# Mutating a minibinder against a GIY-YIG nuclease family protein

The target is a GIY-YIG nuclease family protein from Allomuricauda aequoris.

Target sequence: MQFPMGVYQVKNLVNGRVLIDNSVDMESKWNRHKMELKLGNHRIKELQHDWNKYGESHFEFEVLSELKKSEAETVDYNKELKMLQTMVLEELKIENIY

Starting binder: DFARAFRRRFERELRRVRQATLREEFLRRLERLEAEFRAAGDDPEARRAIRARFEALLGLLQGYVRESAADRAARRRRRRRQ

Predicted structure:
Amino acid sequence: MQFPMGVYQVKNLVNGRVLIDNSVDMESKWNRHKMELKLGNHRIKELQHDWNKYGESHFEFEVLSELKKSEAETVDYNKELKMLQTMVLEELKIENIY
Amino acid sequence: DFARAFRRRFERELRRVRQATLREEFLRRLERLEAEFRAAGDDPEARRAIRARFEALLGLLQGYVRESAADRAARRRRRRRQ
């Protein structure tokens, strides 16, 4: 399974609440989220609380939209990823967000 | 017709998007709004709300195009000074 760059969600399977964000490297970002949550220092307090309460097995990482790498070399994908996230959020109309 | 005129405005800007994924996502959303606009029939409240969503989508596209062009121009200026 490969998670290049794009927009993703981390879903709490107990209550359906999601964290939606973007990354140039979604696999590395998911590993970083897990490390921060295990250490108890994740900046999103409500996500940290639910992780501590329900445990890792109740959270699912899902790619919502992949930003395919352009054949032209680009050093900064931040604007592209932010725009893609904006469009995904508008389409999904998710209300239960961390 | 509003939708046809809007599509021409939108496609003009869309040709300036270099990232293929973003072009595809912008076009898909335009097509969804066009379908909703047709489905609204003669309901003036629904048509007004959908027109506002058309303009919001174009605003996002235009903002992205302007920022991308500015970034490329700034990079070219830095290279010429080198």

Every structure and change in binding described here comes from computation, not experiment.

## Leucine 22 to methionine

How does leucine 22 to methionine, in the binder's second helix, affect the bound state? It is predicted to destabilise it. Leu22 rests against the target's Leu67, Glu80, Met83 and Leu84, whereas methionine keeps only Glu80 and Met83. The unbranched chain seems to fill this largely hydrophobic patch less well in this setting. The starting design remains the reference, the best so far.

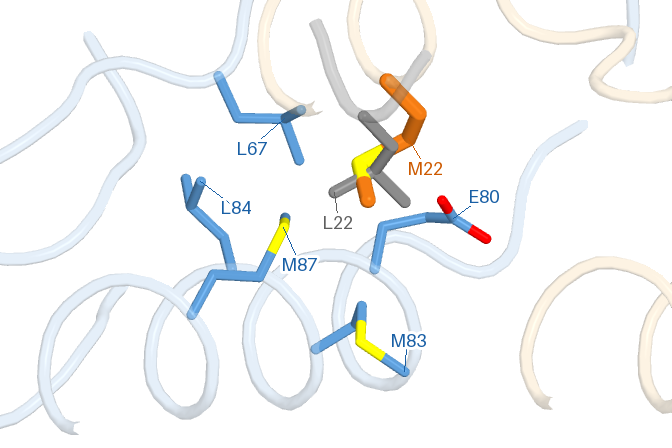
Leucine 22 to methionine near target Leu67, Glu80, Met83 and Leu84, with the old side chain gray, the new one orange and target residues blue. Throughout, dashed lines are the polar contacts of just the one model drawn; the description keeps to bonds found in a majority of the models.

## Glutamate 25 to histidine

In which direction does glutamate 25 to histidine push binding? Downward, by prediction. Histidine removes a like-charge encounter with the target's Glu91 and hydrogen bonds to that residue and Ser65. But the binder's Thr21 loses its bond to the target's Lys68 backbone, and its Leu22 leaves Leu67. These losses may outweigh the gains, and the mutation is set aside.

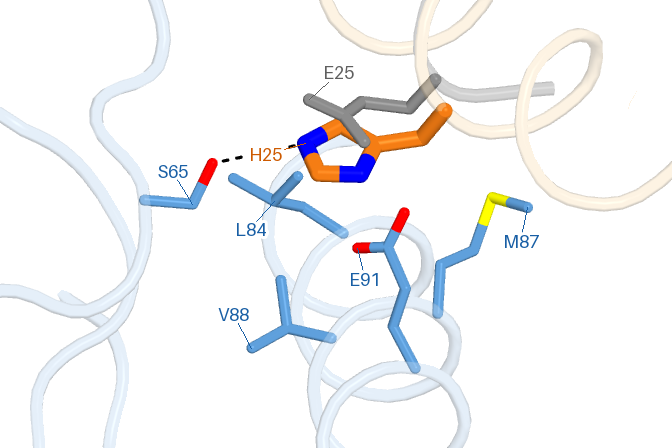
Glutamate 25 to histidine near target Ser65, Leu84, Met87 and Glu91.

## Threonine 21 to serine, glutamate 25 to histidine, arginine 29 to phenylalanine

What do these second-helix mutations do to binding? They are predicted to strengthen it. Ser21 keeps the hydrogen bond to the target's Lys68 backbone, while His25 bonds to the target's Ser65 and Glu66 backbone. Phe29 gives up arginine's salt bridge with target Glu91 but lays its ring against Met87, Glu90 and Glu91. No single mutation can take the credit, and all three enter the new reference.

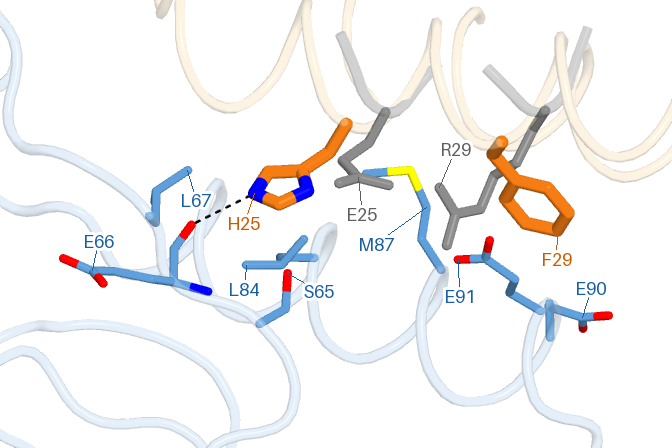
Glutamate 25 to histidine and arginine 29 to phenylalanine near target Ser65, Glu66, Met87, Glu90 and Glu91.

## Phenylalanine 29 to histidine

Does phenylalanine 29 to histidine gain or lose affinity compared with the reference? It loses predicted affinity. Histidine touches the same target residues and even adds a hydrogen bond to Glu90. A larger, less polar ring probably suits the surface of the target's Met87 better, so Phe29 stays.

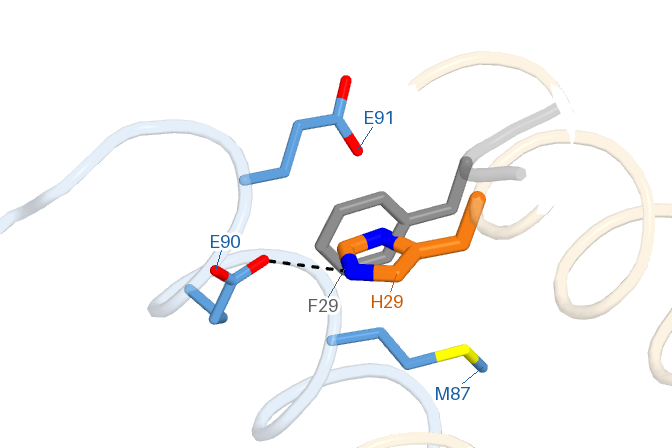
Phenylalanine 29 to histidine near target Met87, Glu90 and Glu91.

## Glutamine 19 to asparagine

How would you describe the impact of glutamine 19 to asparagine on the bound state? Its modelled stability is about the same. In the loop before the binder's second helix, the shorter amide still bonds to the target's Lys68 backbone and touches Ser70. It no longer reaches Glu80, apparently at little cost. The reference keeps glutamine.

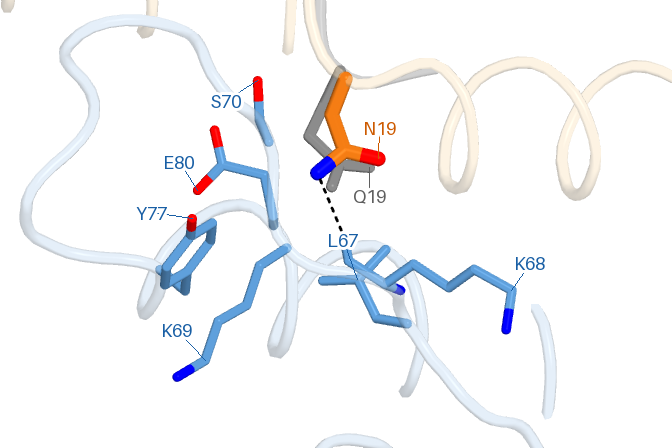
Glutamine 19 to asparagine near target Lys68, Ser70 and Glu80.

## Arginine 79 to glutamine

Which way does arginine 79 to glutamine move binding? Hardly at all, in the prediction. Neither side chain, late in the binder's third helix, makes lasting contact with the target, which probably explains the indifference. The reference is unchanged.

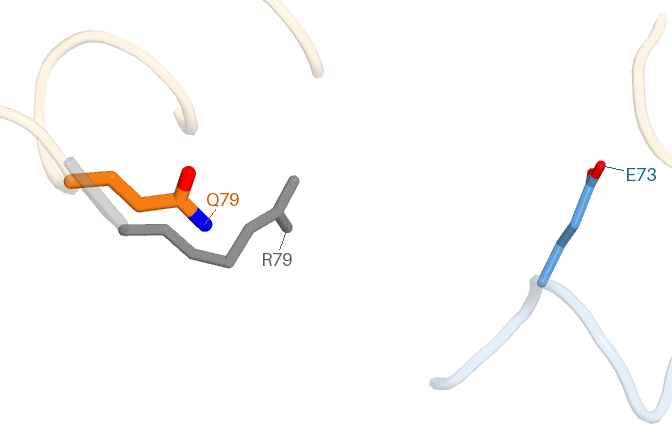
Arginine 79 to glutamine, shown with target Glu73.

## Serine 21 to tryptophan, arginine 53 to valine, tyrosine 64 to asparagine

What does this combination do to binding? Predicted binding weakens sharply, and no reliable bound arrangement emerges. Tryptophan may crowd the target loop at Leu67 and Lys68. In the third helix, Arg53 had touched the target's Lys93, and asparagine may be too short to replace Tyr64 against Glu80 and Met83. The causes cannot be separated, and none of the mutations is kept.

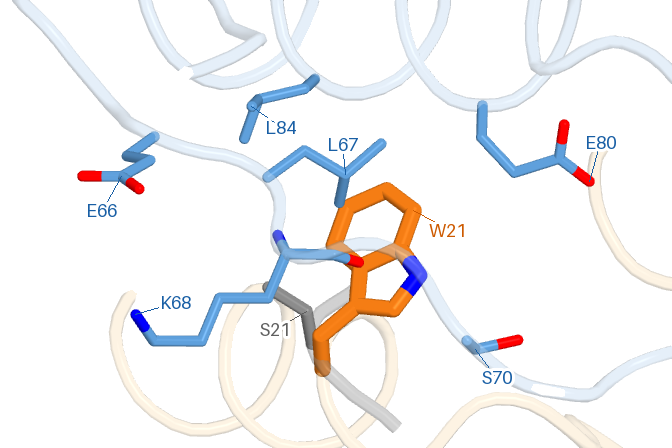
Serine 21 to tryptophan, laid onto the earlier design's pose, near target Leu67, Lys68 and Ser70.

## Glutamine 19 to glutamate, arginine 53 to leucine

Does this design gain or lose affinity? It is expected to lose a great deal, and its placement on the target is uncertain. Glutamate would put negative charge near the target's Glu80, while leucine removes a positive charge from the binder's third helix. Either could matter, and both are dropped.

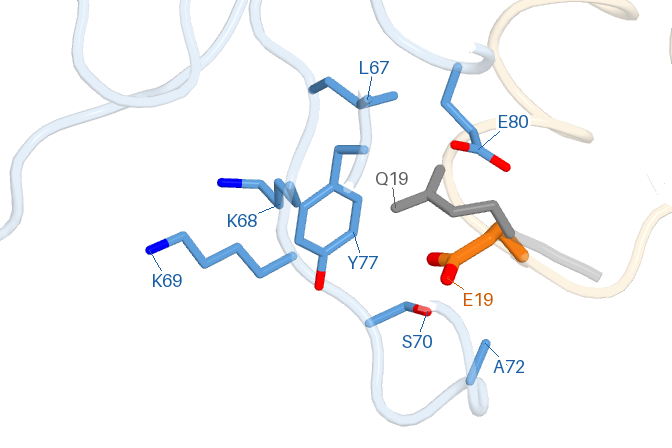
Glutamine 19 to glutamate, laid onto the earlier design's pose, near target Lys68, Ser70 and Glu80.

## Leucine 22 to arginine, tyrosine 64 to phenylalanine

How does the bound state respond to this pair? It is predicted to be greatly destabilised, with no trustworthy structure. Arginine would bring charge against the target's hydrophobic Met83, and phenylalanine lacks the hydroxyl with which Tyr64 bonds to the target's Glu80. Both are plausible causes, and the reference stands.

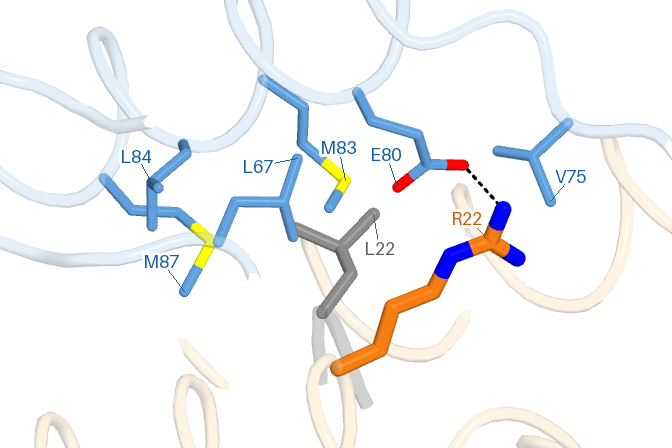
Leucine 22 to arginine near target Leu67, Glu80, Met83 and Leu84.

## Arginine 32 to isoleucine, leucine 60 to phenylalanine, glutamate 67 to tyrosine

In which direction do these mutations push binding? Steeply downward, by prediction, leaving the docking unresolved. Isoleucine cannot form Arg32's salt bridge with the target's Glu91. Phenylalanine may be too bulky where the third helix's Leu60 meets target Met83, Thr86 and Met87. The binder's Glu67 had only grazed target Lys79. The blame cannot be assigned, and all are discarded.

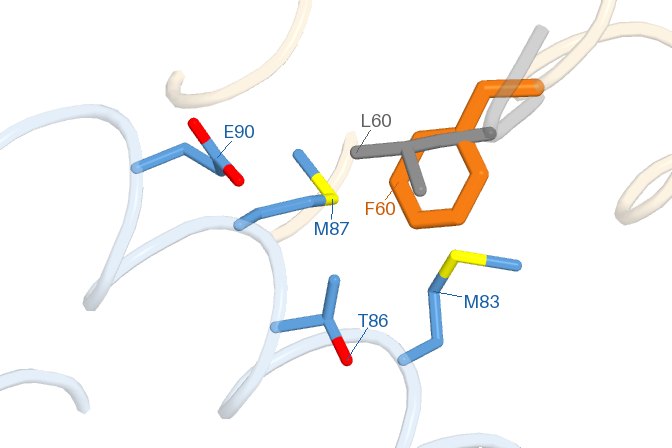
Leucine 60 to phenylalanine near target Met83, Thr86, Met87 and Glu90.

## Glutamine 19 to glutamate, arginine 32 to tyrosine, arginine 79 to glutamine

What happens to binding with this set? It weakens greatly in the prediction, again without a dependable complex. The mutation at 79 is neutral alone, so suspicion falls on acid near the target's Glu80 and the loss of Arg32's partnership with target Glu91. Nothing is carried forward.

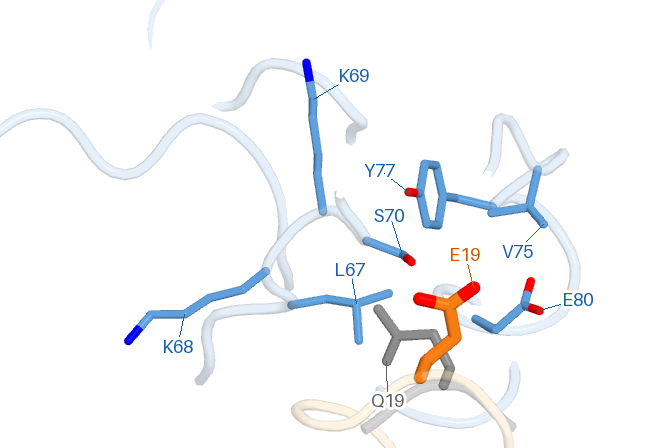
Glutamine 19 to glutamate near target Lys68, Ser70 and Glu80.

## Serine 21 to alanine

Does serine 21 to alanine gain or lose affinity? The predicted loss is large. Alanine loses both the hydrogen bond and the packing with the target's Lys68, and only brushes Ser65 through Leu67. The binder's His25 also lets go of the target's Glu66 backbone. This end of the helix seems to need some hold on the target loop, so serine stays.

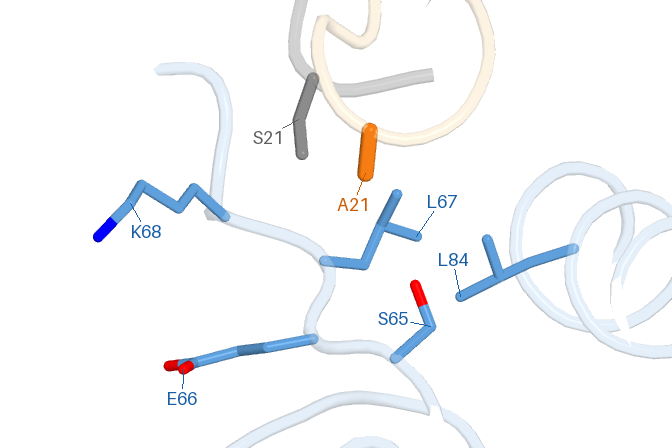
Serine 21 to alanine near target Ser65, Glu66, Leu67 and Lys68.

## Leucine 22 to alanine, phenylalanine 26 to arginine, glutamate 67 to glycine

How do these mutations affect the bound state? They are predicted to destabilise it severely, and no convincing arrangement is found. Alanine shrinks a side chain that covers the target's Met83, and arginine replaces the ring lying on Met83 and Met87 with a charge. Glycine may also loosen the binder's third helix. Any of these could contribute, and the design is dropped.

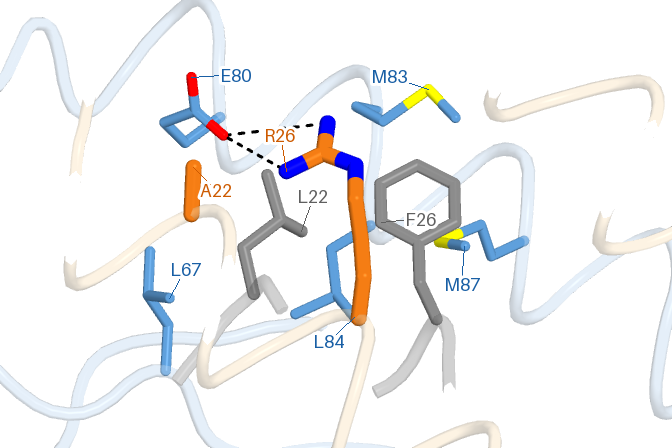
Leucine 22 to alanine and phenylalanine 26 to arginine near target Glu80, Met83, Leu84 and Met87.

## Glutamine 19 to methionine, phenylalanine 26 to isoleucine

Where does this pair push binding? Nowhere much, according to the prediction. Met19 trades the hydrogen bond to the target's Lys68 for packing against Leu67, Lys69, Tyr77 and Glu80. Ile26 still covers the target's Met83 and Met87, suggesting that a hydrophobic side chain need not be aromatic here. The reference stays as it is.

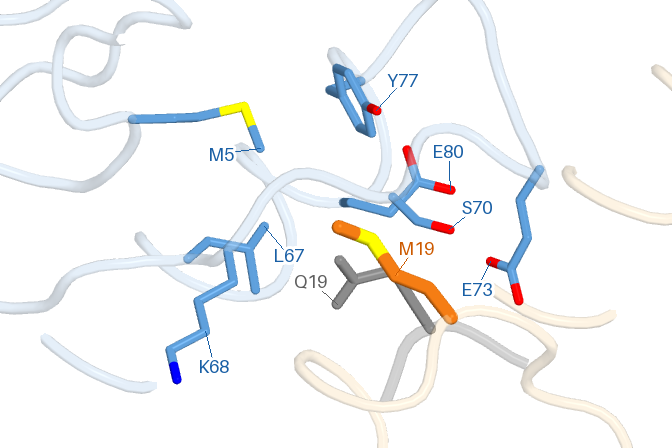
Glutamine 19 to methionine near target Leu67, Lys68, Tyr77 and Glu80.

## Leucine 22 to isoleucine, arginine 75 to phenylalanine

What do these two mutations do to binding? They weaken predicted binding considerably. Ile22 meets the target's Leu67 and Leu84 instead of Glu80 and Met83, while the binder's Ser21 stops packing against target Lys68. Position 75, in the third helix, has no stable contact either way. Isoleucine's branching near the backbone may shift the helix, though it is not tested alone. Neither mutation is kept.

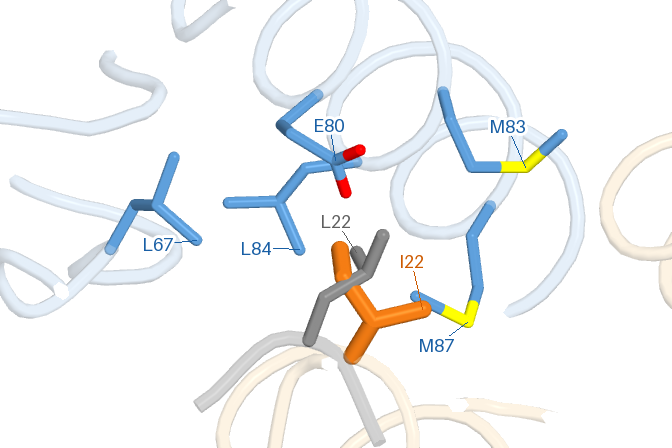
Leucine 22 to isoleucine near target Leu67, Glu80, Met83 and Leu84.

## Leucine 22 to methionine, glutamate 36 to arginine

Does this design gain or lose affinity against the reference? It gains predicted affinity. Met22 now spans the target's Leu67, Met83, Leu84 and Met87, and the binder's Arg53 forms a salt bridge with target Glu90. Arg36, in the second helix, makes no persistent contact, but its charge may suit the acidic surface. Methionine alone is unfavorable in the starting design, so the gain may depend on its new neighbors or on Arg36. Both mutations join the reference.

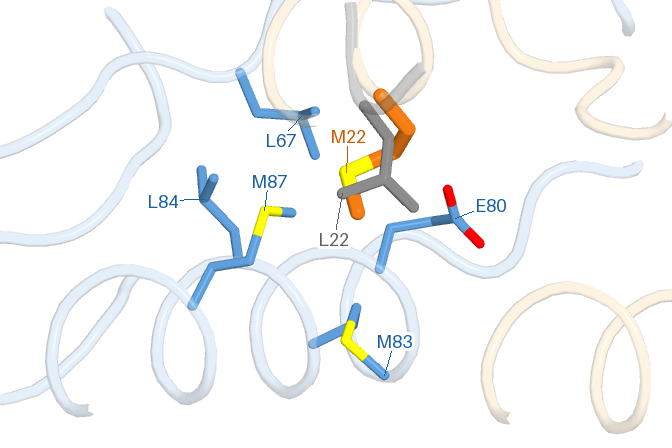
Leucine 22 to methionine near target Leu67, Met83, Leu84 and Met87.

## Serine 21 to proline

How does serine 21 to proline affect the bound state? It is predicted to stabilise it. Proline gives up the hydrogen bond to the target's Lys68 but, unlike alanine, packs against Lys68 and Ser70. The binder's Gln19 gains a hydrogen bond to that Ser70. Serine's hydroxyl thus appears dispensable if the loop is held another way, and proline's rigid ring often suits the start of a helix. This design becomes the reference.

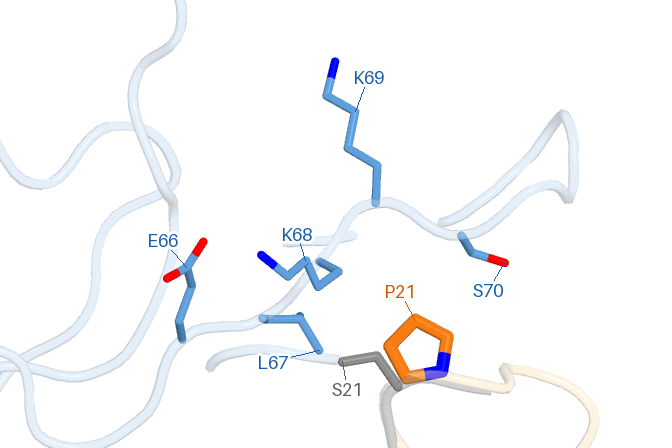
Serine 21 to proline near target Leu67, Lys68 and Ser70.

## The resulting design and what the target favors

The best design overall carries Pro21, Met22, His25, Phe29 and Arg36. It is predicted to bind far better than the starting design, with a confidently modelled interface.

Final binder: DFARAFRRRFERELRRVRQAPMREHFLRFLERLEARFRAAGDDPEARRAIRARFEALLGLLQGYVRESAADRAARRRRRRRQ

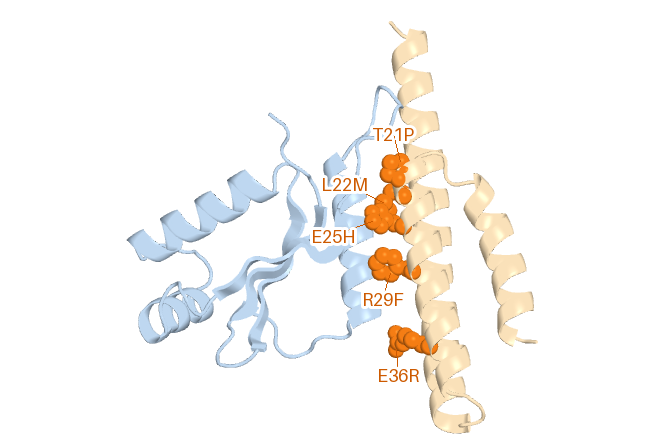
The whole final complex, with the target pale blue, the binder pale orange and side chains that differ from the start as orange spheres.

The predictions favor hydrophobic cover for the target helix bearing Met83, Leu84 and Met87. The binder supplies it with leucine or methionine at 22, depending on context, phenylalanine or isoleucine at 26, phenylalanine at 29 and leucine at 60.

At the target loop from Glu66 to Ser70, they favor a compact residue at binder position 21 that stays against Lys68, with proline preferred. His25 helps hold this edge in the best design, although it is unfavorable when introduced alone. Position 19 tolerates several uncharged side chains.

Around this core, the best model pairs binder Arg32 with target Glu91, Arg53 with Glu90, Tyr64 with Glu80 and Asp71 with Lys79, though none of these pairings is tested in isolation.

The predictions argue against alanine at binder position 21 and histidine at 29. Less certainly, since these come only in combinations, they disfavor acid at 19, tryptophan at 21, alanine or isoleucine at 22, charge at 22 or 26, extra bulk at 60, and replacing Arg32, Arg53 or Tyr64.